Designing a minibinder against a phage gp6-like connector protein

Our target is a phage gp6-like head-tail connector protein from Alistipes indistinctus, or possibly one domain of it. The site is the face of a helix bearing both acidic and hydrophobic side chains, flanked by a strand, a second helix and nearby loops.

Here is the target sequence: MVTVARIETGDSKITIDEVKSYIHLIGNERDDELQVMLDAAIAAVEDYCNISLRPTTWKLSQDLATDNQKLFYPPVIEVVSINDYDGLQLQYKVLQDIVYIDTASSFICTYKTGEAEDANRYKAAVLAYTGLLFDGNDDNNSFNIVMSRYLPYRML

And here is our starting binder, 85 residues long: MSKKVKEKYKEVAEIFWKEHEKDPNLSSGMVMVMINLAKKAIKAGMSDEDADALVELAKKVKNLSNIELLRALLAFVQEVKKRNQ

Folding the sequences together gives this model.
Amino acid sequence: MVTVARIETGDSKITIDEVKSYIHLIGNERDDELQVMLDAAIAAVEDYCNISLRPTTWKLSQDLATDNQKLFYPPVIEVVSINDYDGLQLQYKVLQDIVYIDTASSFICTYKTGEAEDANRYKAAVLAYTGLLFDGNDDNNSFNIVMSRYLPYRML
Amino acid sequence: MSKKVKEKYKEVAEIFWKEHEKDPNLSSGMVMVMINLAKKAIKAGMSDEDADALVELAKKVKNLSNIELLRALLAFVQEVKKRNQ
Repeated sequence: MVTVARIETGDSKITIDEVKSYIHLIGNERDDELQVMLDAAIAAVEDYCNISLRPTTWKLSQDLATDNQKLFYPPVIEVVSINDYDGLQLQYKVLQDIVYIDTASSFICTYKTGEAEDANRYKAAVLAYTGLLFDGNDDNNSFNIVMSRYLPYRML
Repeated sequence: MSKKVKEKYKEVAEIFWKEHEKDPNLSSGMVMVMINLAKKAIKAGMSDEDADALVELAKKVKNLSNIELLRALLAFVQEVKKRNQ
């Protein structure tokens, strides 16, 4: 079984000022709420597209003994460490978003991702979905309409 | 950070990750947003009593929508900040 979890996230380049401009919100009184909804929208788009929109540190656990593993949420910037379940450091090579382990093993991989190469394409989806969340429209239909409208090439 | 706050924060994180395993509508990204709000409460100086209240709030993940819980967590953070400056 493979599990992947965010350990730490850095700042996104998408700002609440951009969201305010998009939804025509005036004033700063609801900035904290808007920031929470923006963070939620960023995470939703990242999960939908399997990409990173901000610097993120991940922990991937592979329970099956294997000699290669695709890392998720590209672009992978750095593999920090790969250790087996006994804590022994493994020898590996990285090619794009795939790690190759010299000897097949179960392992824990700590790695870092950066902002996706085409981040501006994802920005429109993030802004639109933030607006919907801010208005309380968090149903699956609203999410799917935004994603299909702004991320149609995601189909392939 | 007190020992109790540290222990209660770990309990909060465990509650959210367990619910992620059961609820397809609670994504890992959403859990991370909720955990970051808990971290903000710690940074704002939440007390031992606040830590008990935060665990009780986290348990509502089973009953509240994700947006309702995010708003409740944010209100919790804002109240801690207000009391401490």

Every structure and binding effect you will see is computed, not measured.

The binder approaches with two helices. Its helix 2 reaches the target's R6, V36, D39 and A40, while its helix 4 meets the target from D32 to M37 and around F134. Each mutant is made from the best design so far and compared with it.

We begin with M to I at binder position 30, in helix 2. In its presence, predicted binding appears enhanced. Both side chains rest against the target's A40, so the contacts don't explain the gain, though the stiffer isoleucine may fit that small hydrophobic spot more snugly. We keep I30.

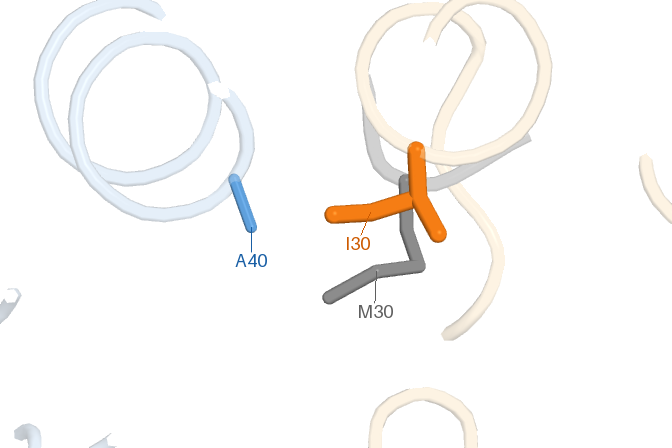
M to I at position 30 beside the target's A40, with the old side chain gray, the new one orange and target residues blue. These views use one predicted model apiece and draw its polar contacts as dashes; a bond that most other predictions lack is treated as absent in the text.

Next is L to M at position 74, in helix 4. The modelled interaction suffers badly. Leucine lies against the target's D32, E33 and V36, whereas the mutant cannot be placed reliably. Methionine is also hydrophobic, so shape may matter here. Leucine stays.

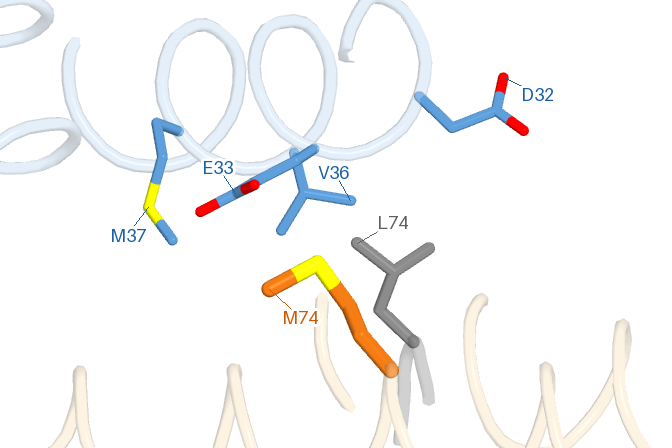
L to M at position 74, with the target's D32, E33, V36 and M37.

Now take L to E at position 74. On its own, it appears to strongly disfavor predicted binding. Glutamate still touches the target's D32 and V36, but loses E33 and brings a negative charge close to D32. Repulsion plausibly adds to the cost of losing leucine's fit.

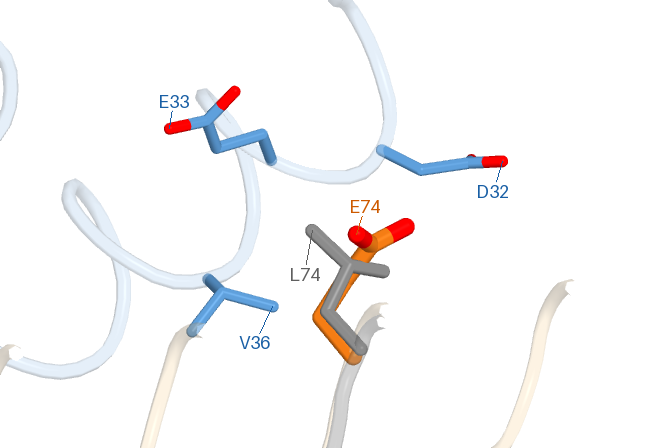
L to E at position 74, with the target's D32, E33 and V36.

Back in helix 2, we have G to M at position 29. Per the model, binding moves sharply downward, and no dependable complex emerges. Glycine only grazes the target's R6 and A43, and there may simply be no room for a long side chain. Glycine stays.

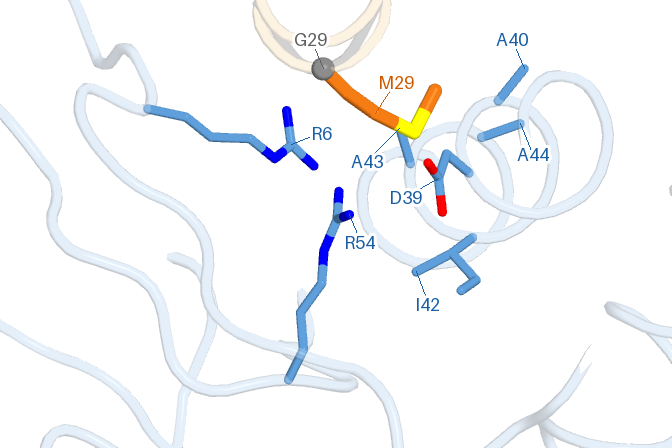
G to M at position 29, laid onto the earlier design's pose, near the target's R6, A40 and A43.

The next mutant pairs E to K at position 14, in helix 1, with M to A at position 32, in helix 2. It is predicted to underperform the best design so far by a wide margin. Position 14 has no lasting target contact either way. Alanine gives up most of methionine's contact with the target's R6, and the binder's S28 trades its hydrogen bond to R6 for one to D47. New backbone hydrogen bonds to the target's D47 and D138 don't compensate. A weaker hold on the strand may be responsible, but we cannot separate the substitutions, and neither is kept.

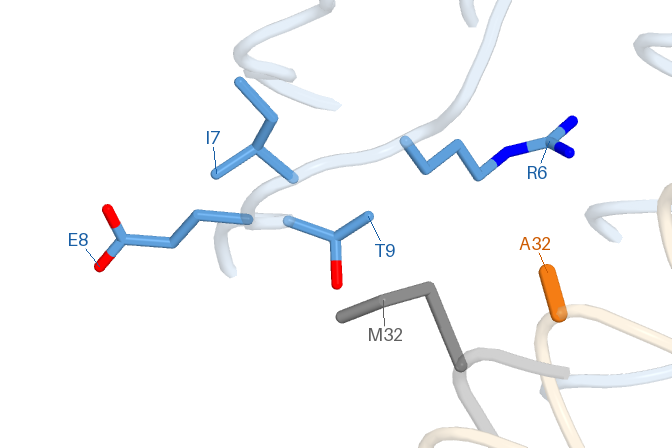
M to A at position 32, with the target's R6, I7, E8 and T9.

Consider L to F at position 37, in helix 2, together with L to R at position 74. In their presence, predicted binding appears greatly diminished, and the binder's placement becomes uncertain. Both leucines touch the target's V36. A bulky ring or a long charged chain could upset that packing, and we cannot tell which does.

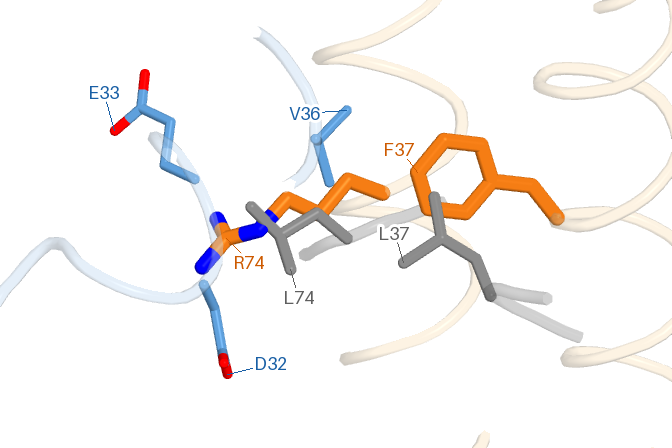
L to R at position 74 and L to F at position 37, with the target's D32, E33 and V36.

Then comes M to K at position 32 with R to L at position 71, in helix 4. The computed interaction suffers severely, leaving no trustworthy pose. The binder's R71 forms a salt bridge with the target's E33, lies along M37 and hydrogen-bonds to the backbone of L133 and F134. Leucine cannot make those polar links, and lysine would bring positive charge near the target's R6. Either could be costly, and both are dropped.

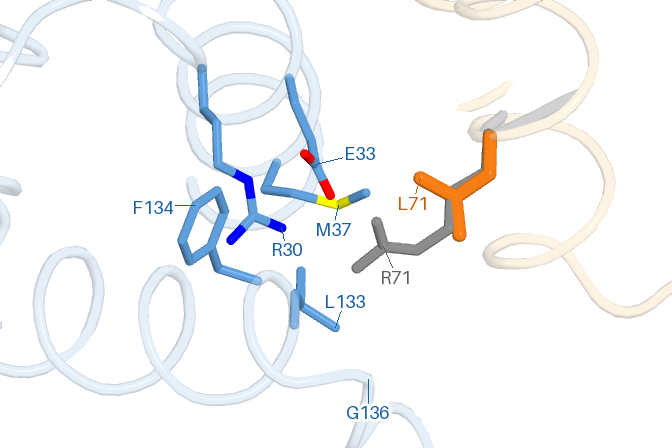
R to L at position 71, laid onto the earlier design's pose, with the target's E33, M37, L133 and F134.

Now we combine L to I at position 37 with L to E at position 74. Taken together, they appear to strongly disfavor binding in the model, which finds no convincing arrangement. Both leucines beside the target's V36 are replaced. Since E74 alone already fares badly, we learn little about isoleucine.

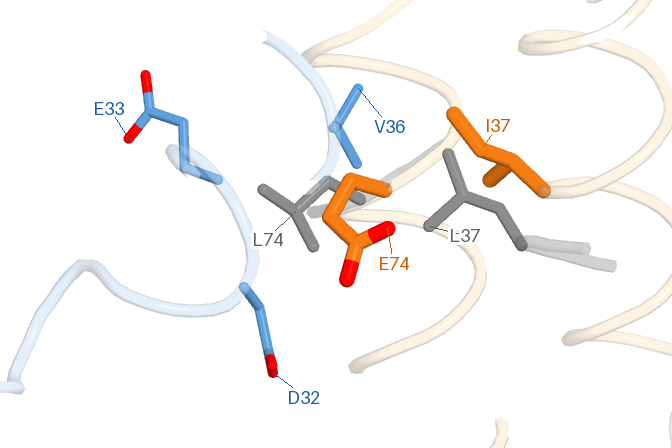
L to E at position 74 and L to I at position 37, with the target's D32, E33 and V36.

Next we pair S to D at position 28, in helix 2, with Q to R at position 78, in helix 4. Per the model, binding moves upward. Serine hydrogen-bonds to the target's R6; aspartate forms a salt bridge with it and hydrogen-bonds to its backbone, despite lying near the acidic D47. Glutamine only brushes the target's D32, while arginine forms a salt bridge there. The binder's M32 also reaches the target's E8 and T9, and its N36 hydrogen-bonds to T9, though S27 loses its bond to D47. Complementary charges probably help, but the credit belongs to the pair. We carry both forward.

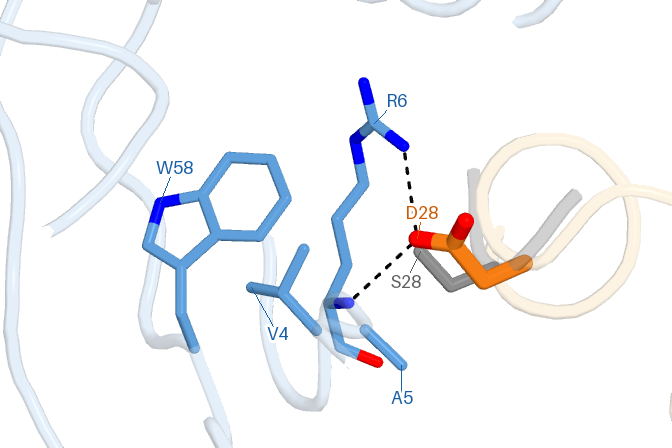
S to D at position 28, with the target's V4, A5, R6 and W58.

We turn to R to H at position 71. The binder bearing it is predicted to fall far short of the best design so far. Histidine touches the target's E33 and M37 but loses the salt bridge and the hydrogen bond to F134's backbone, and the binder's contacts with E8 and T9 disappear too. Arginine's reach and charge seem worth its closeness to the target's R30, so it stays.

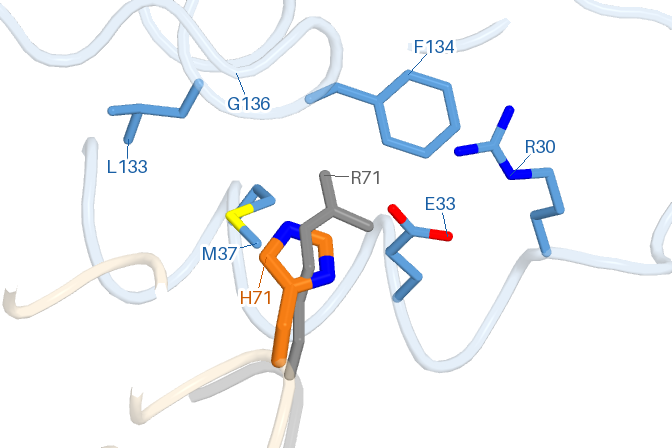
R to H at position 71, with the target's R30, E33, M37 and F134.

Now take D back to S at position 28, with R to Y at position 78. In their presence, predicted binding appears much diminished. Serine keeps hydrogen bonds to the target's R6 but has no charge, and tyrosine finds no stable partner. Both salt bridges vanish, along with the binder's M32 contacts to R6, E8 and T9. This fits a role for the charges without telling us which matters more. D28 and R78 remain.

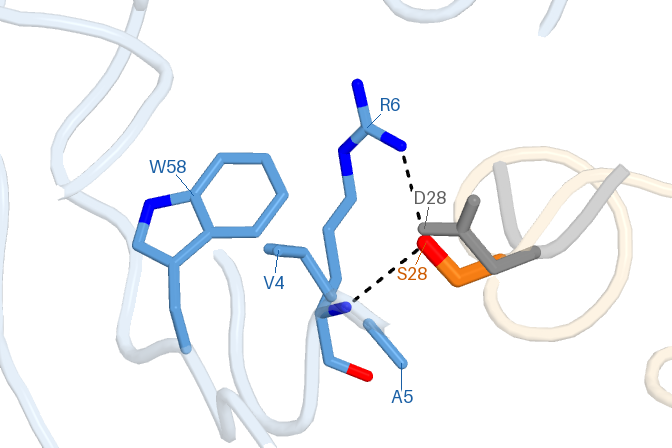
D to S at position 28, with the target's V4, A5, R6 and W58.

Next is L to F at position 74. The modelled interaction suffers heavily. Phenylalanine touches the target's D32 and E33, as leucine does, but the binder's M32 loses I7, E8 and T9, while its S27 regains a hydrogen bond to D47. The ring may nudge the whole binder out of position. Leucine stays.

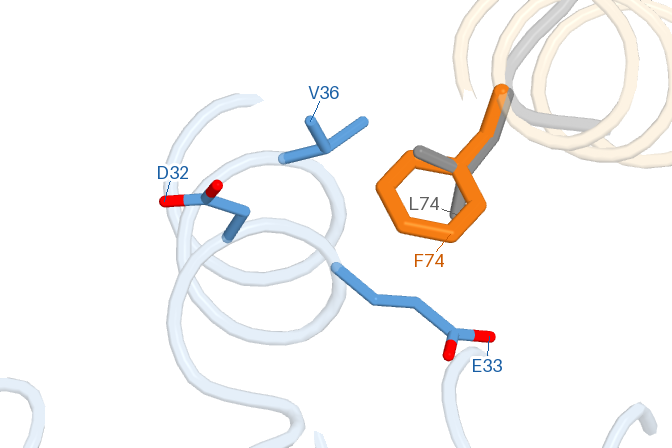
L to F at position 74, with the old binder laid onto the new pose, beside the target's D32, E33 and V36.

Also in helix 4, we have L to M at position 70. Taken on its own, it appears to favor predicted binding. Leucine touches the target's V36, and methionine extends to A40 as well. The binder's L74 regains V36, while its I67 exchanges M37 for G136. The longer, flexible chain seems to cover this hydrophobic patch better, and we keep M70.

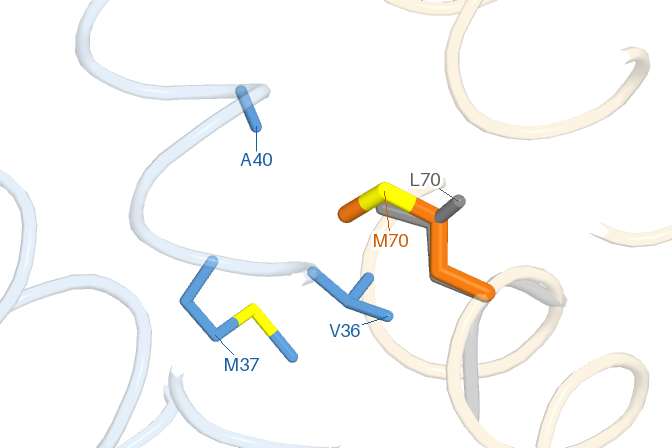
L to M at position 70, with the target's V36, M37 and A40.

On this background we revisit L to M at position 74. Per the model, binding moves steeply downward. Methionine retains the target's E33 and V36 but loses D32. With methionine, glutamate and phenylalanine each faring poorly alone, leucine's compact, branched shape looks important, and it remains.

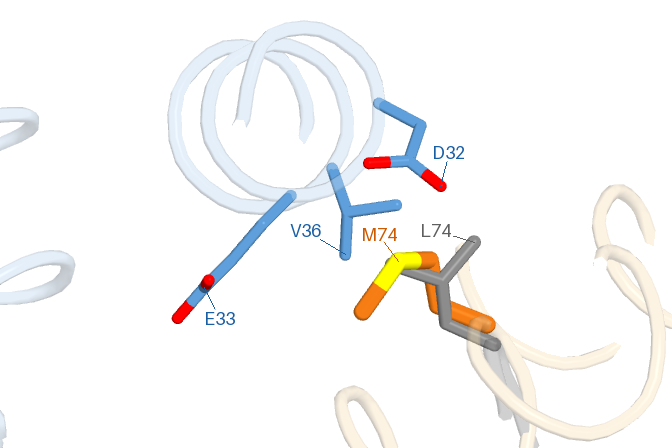
L to M at position 74, with the target's D32, E33 and V36.

Then comes R to P at position 78. The mutant is predicted to greatly underperform the best design so far. The salt bridge to the target's D32 is lost, with nothing in its place. Proline may also distort helix 4, so we cannot blame charge alone. Arginine stays.

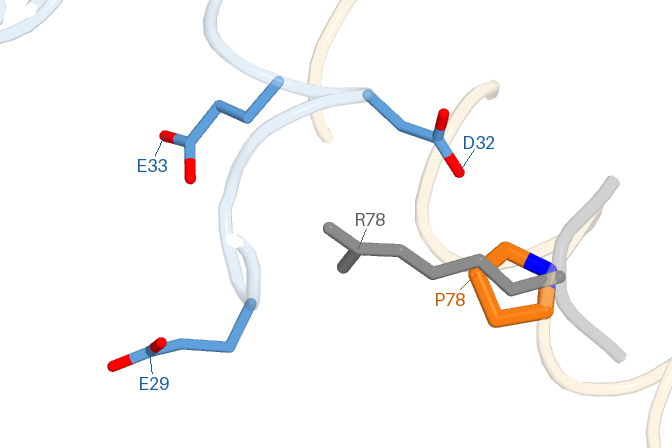
R to P at position 78, with the target's E29, D32 and E33.

Consider V to W at position 33, in helix 2. In its presence, predicted binding appears greatly diminished, with no reliable placement for the binder. Valine sits against the target's D39 and A40, where tryptophan is probably too large. We retain valine.

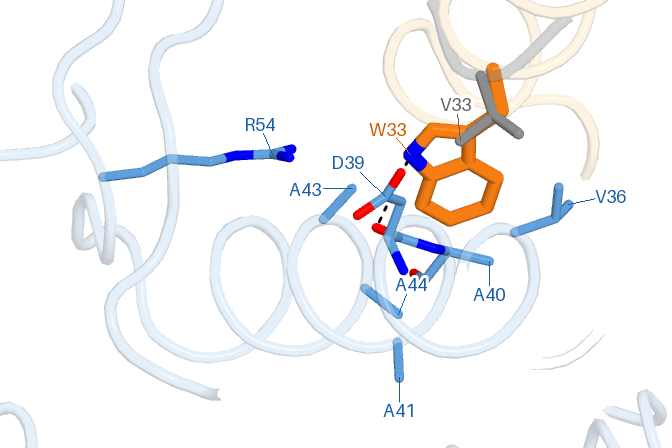
V to W at position 33, with target residues including V36, D39, A40 and A43.

Our best design overall therefore carries D28, I30, M70 and R78. It is predicted to bind far better than the starting design, and its interface is modelled with confidence.

Here is its sequence: MSKKVKEKYKEVAEIFWKEHEKDPNLSDGIVMVMINLAKKAIKAGMSDEDADALVELAKKVKNLSNIELMRALLAFVREVKKRNQ

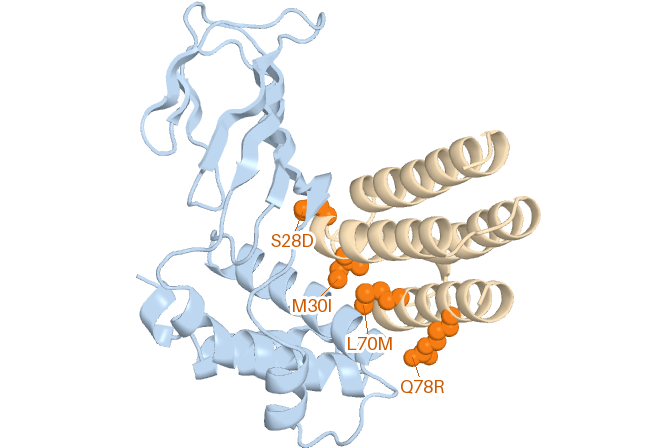
The final complex, with the target pale blue, the binder pale orange and the side chains that differ from the start as orange spheres.

So what does this target want? The predictions favor closely fitted hydrophobic side chains over its V36 and A40: the binder's I30, V33, M70 and especially L74, with L37 alongside, though that position is never changed alone. Around this patch they favor complementary charges, with the binder's D28 facing the target's R6, R71 reaching E33 and the F134 backbone, and R78 meeting D32. The binder's M32 lies along the target's strand, where its contacts often weaken in poorer mutants. The predictions argue against bulk at binder positions 29 and 33, against trading R71 for a shorter side chain, against proline at 78, and against replacing L74, even with another hydrophobic residue.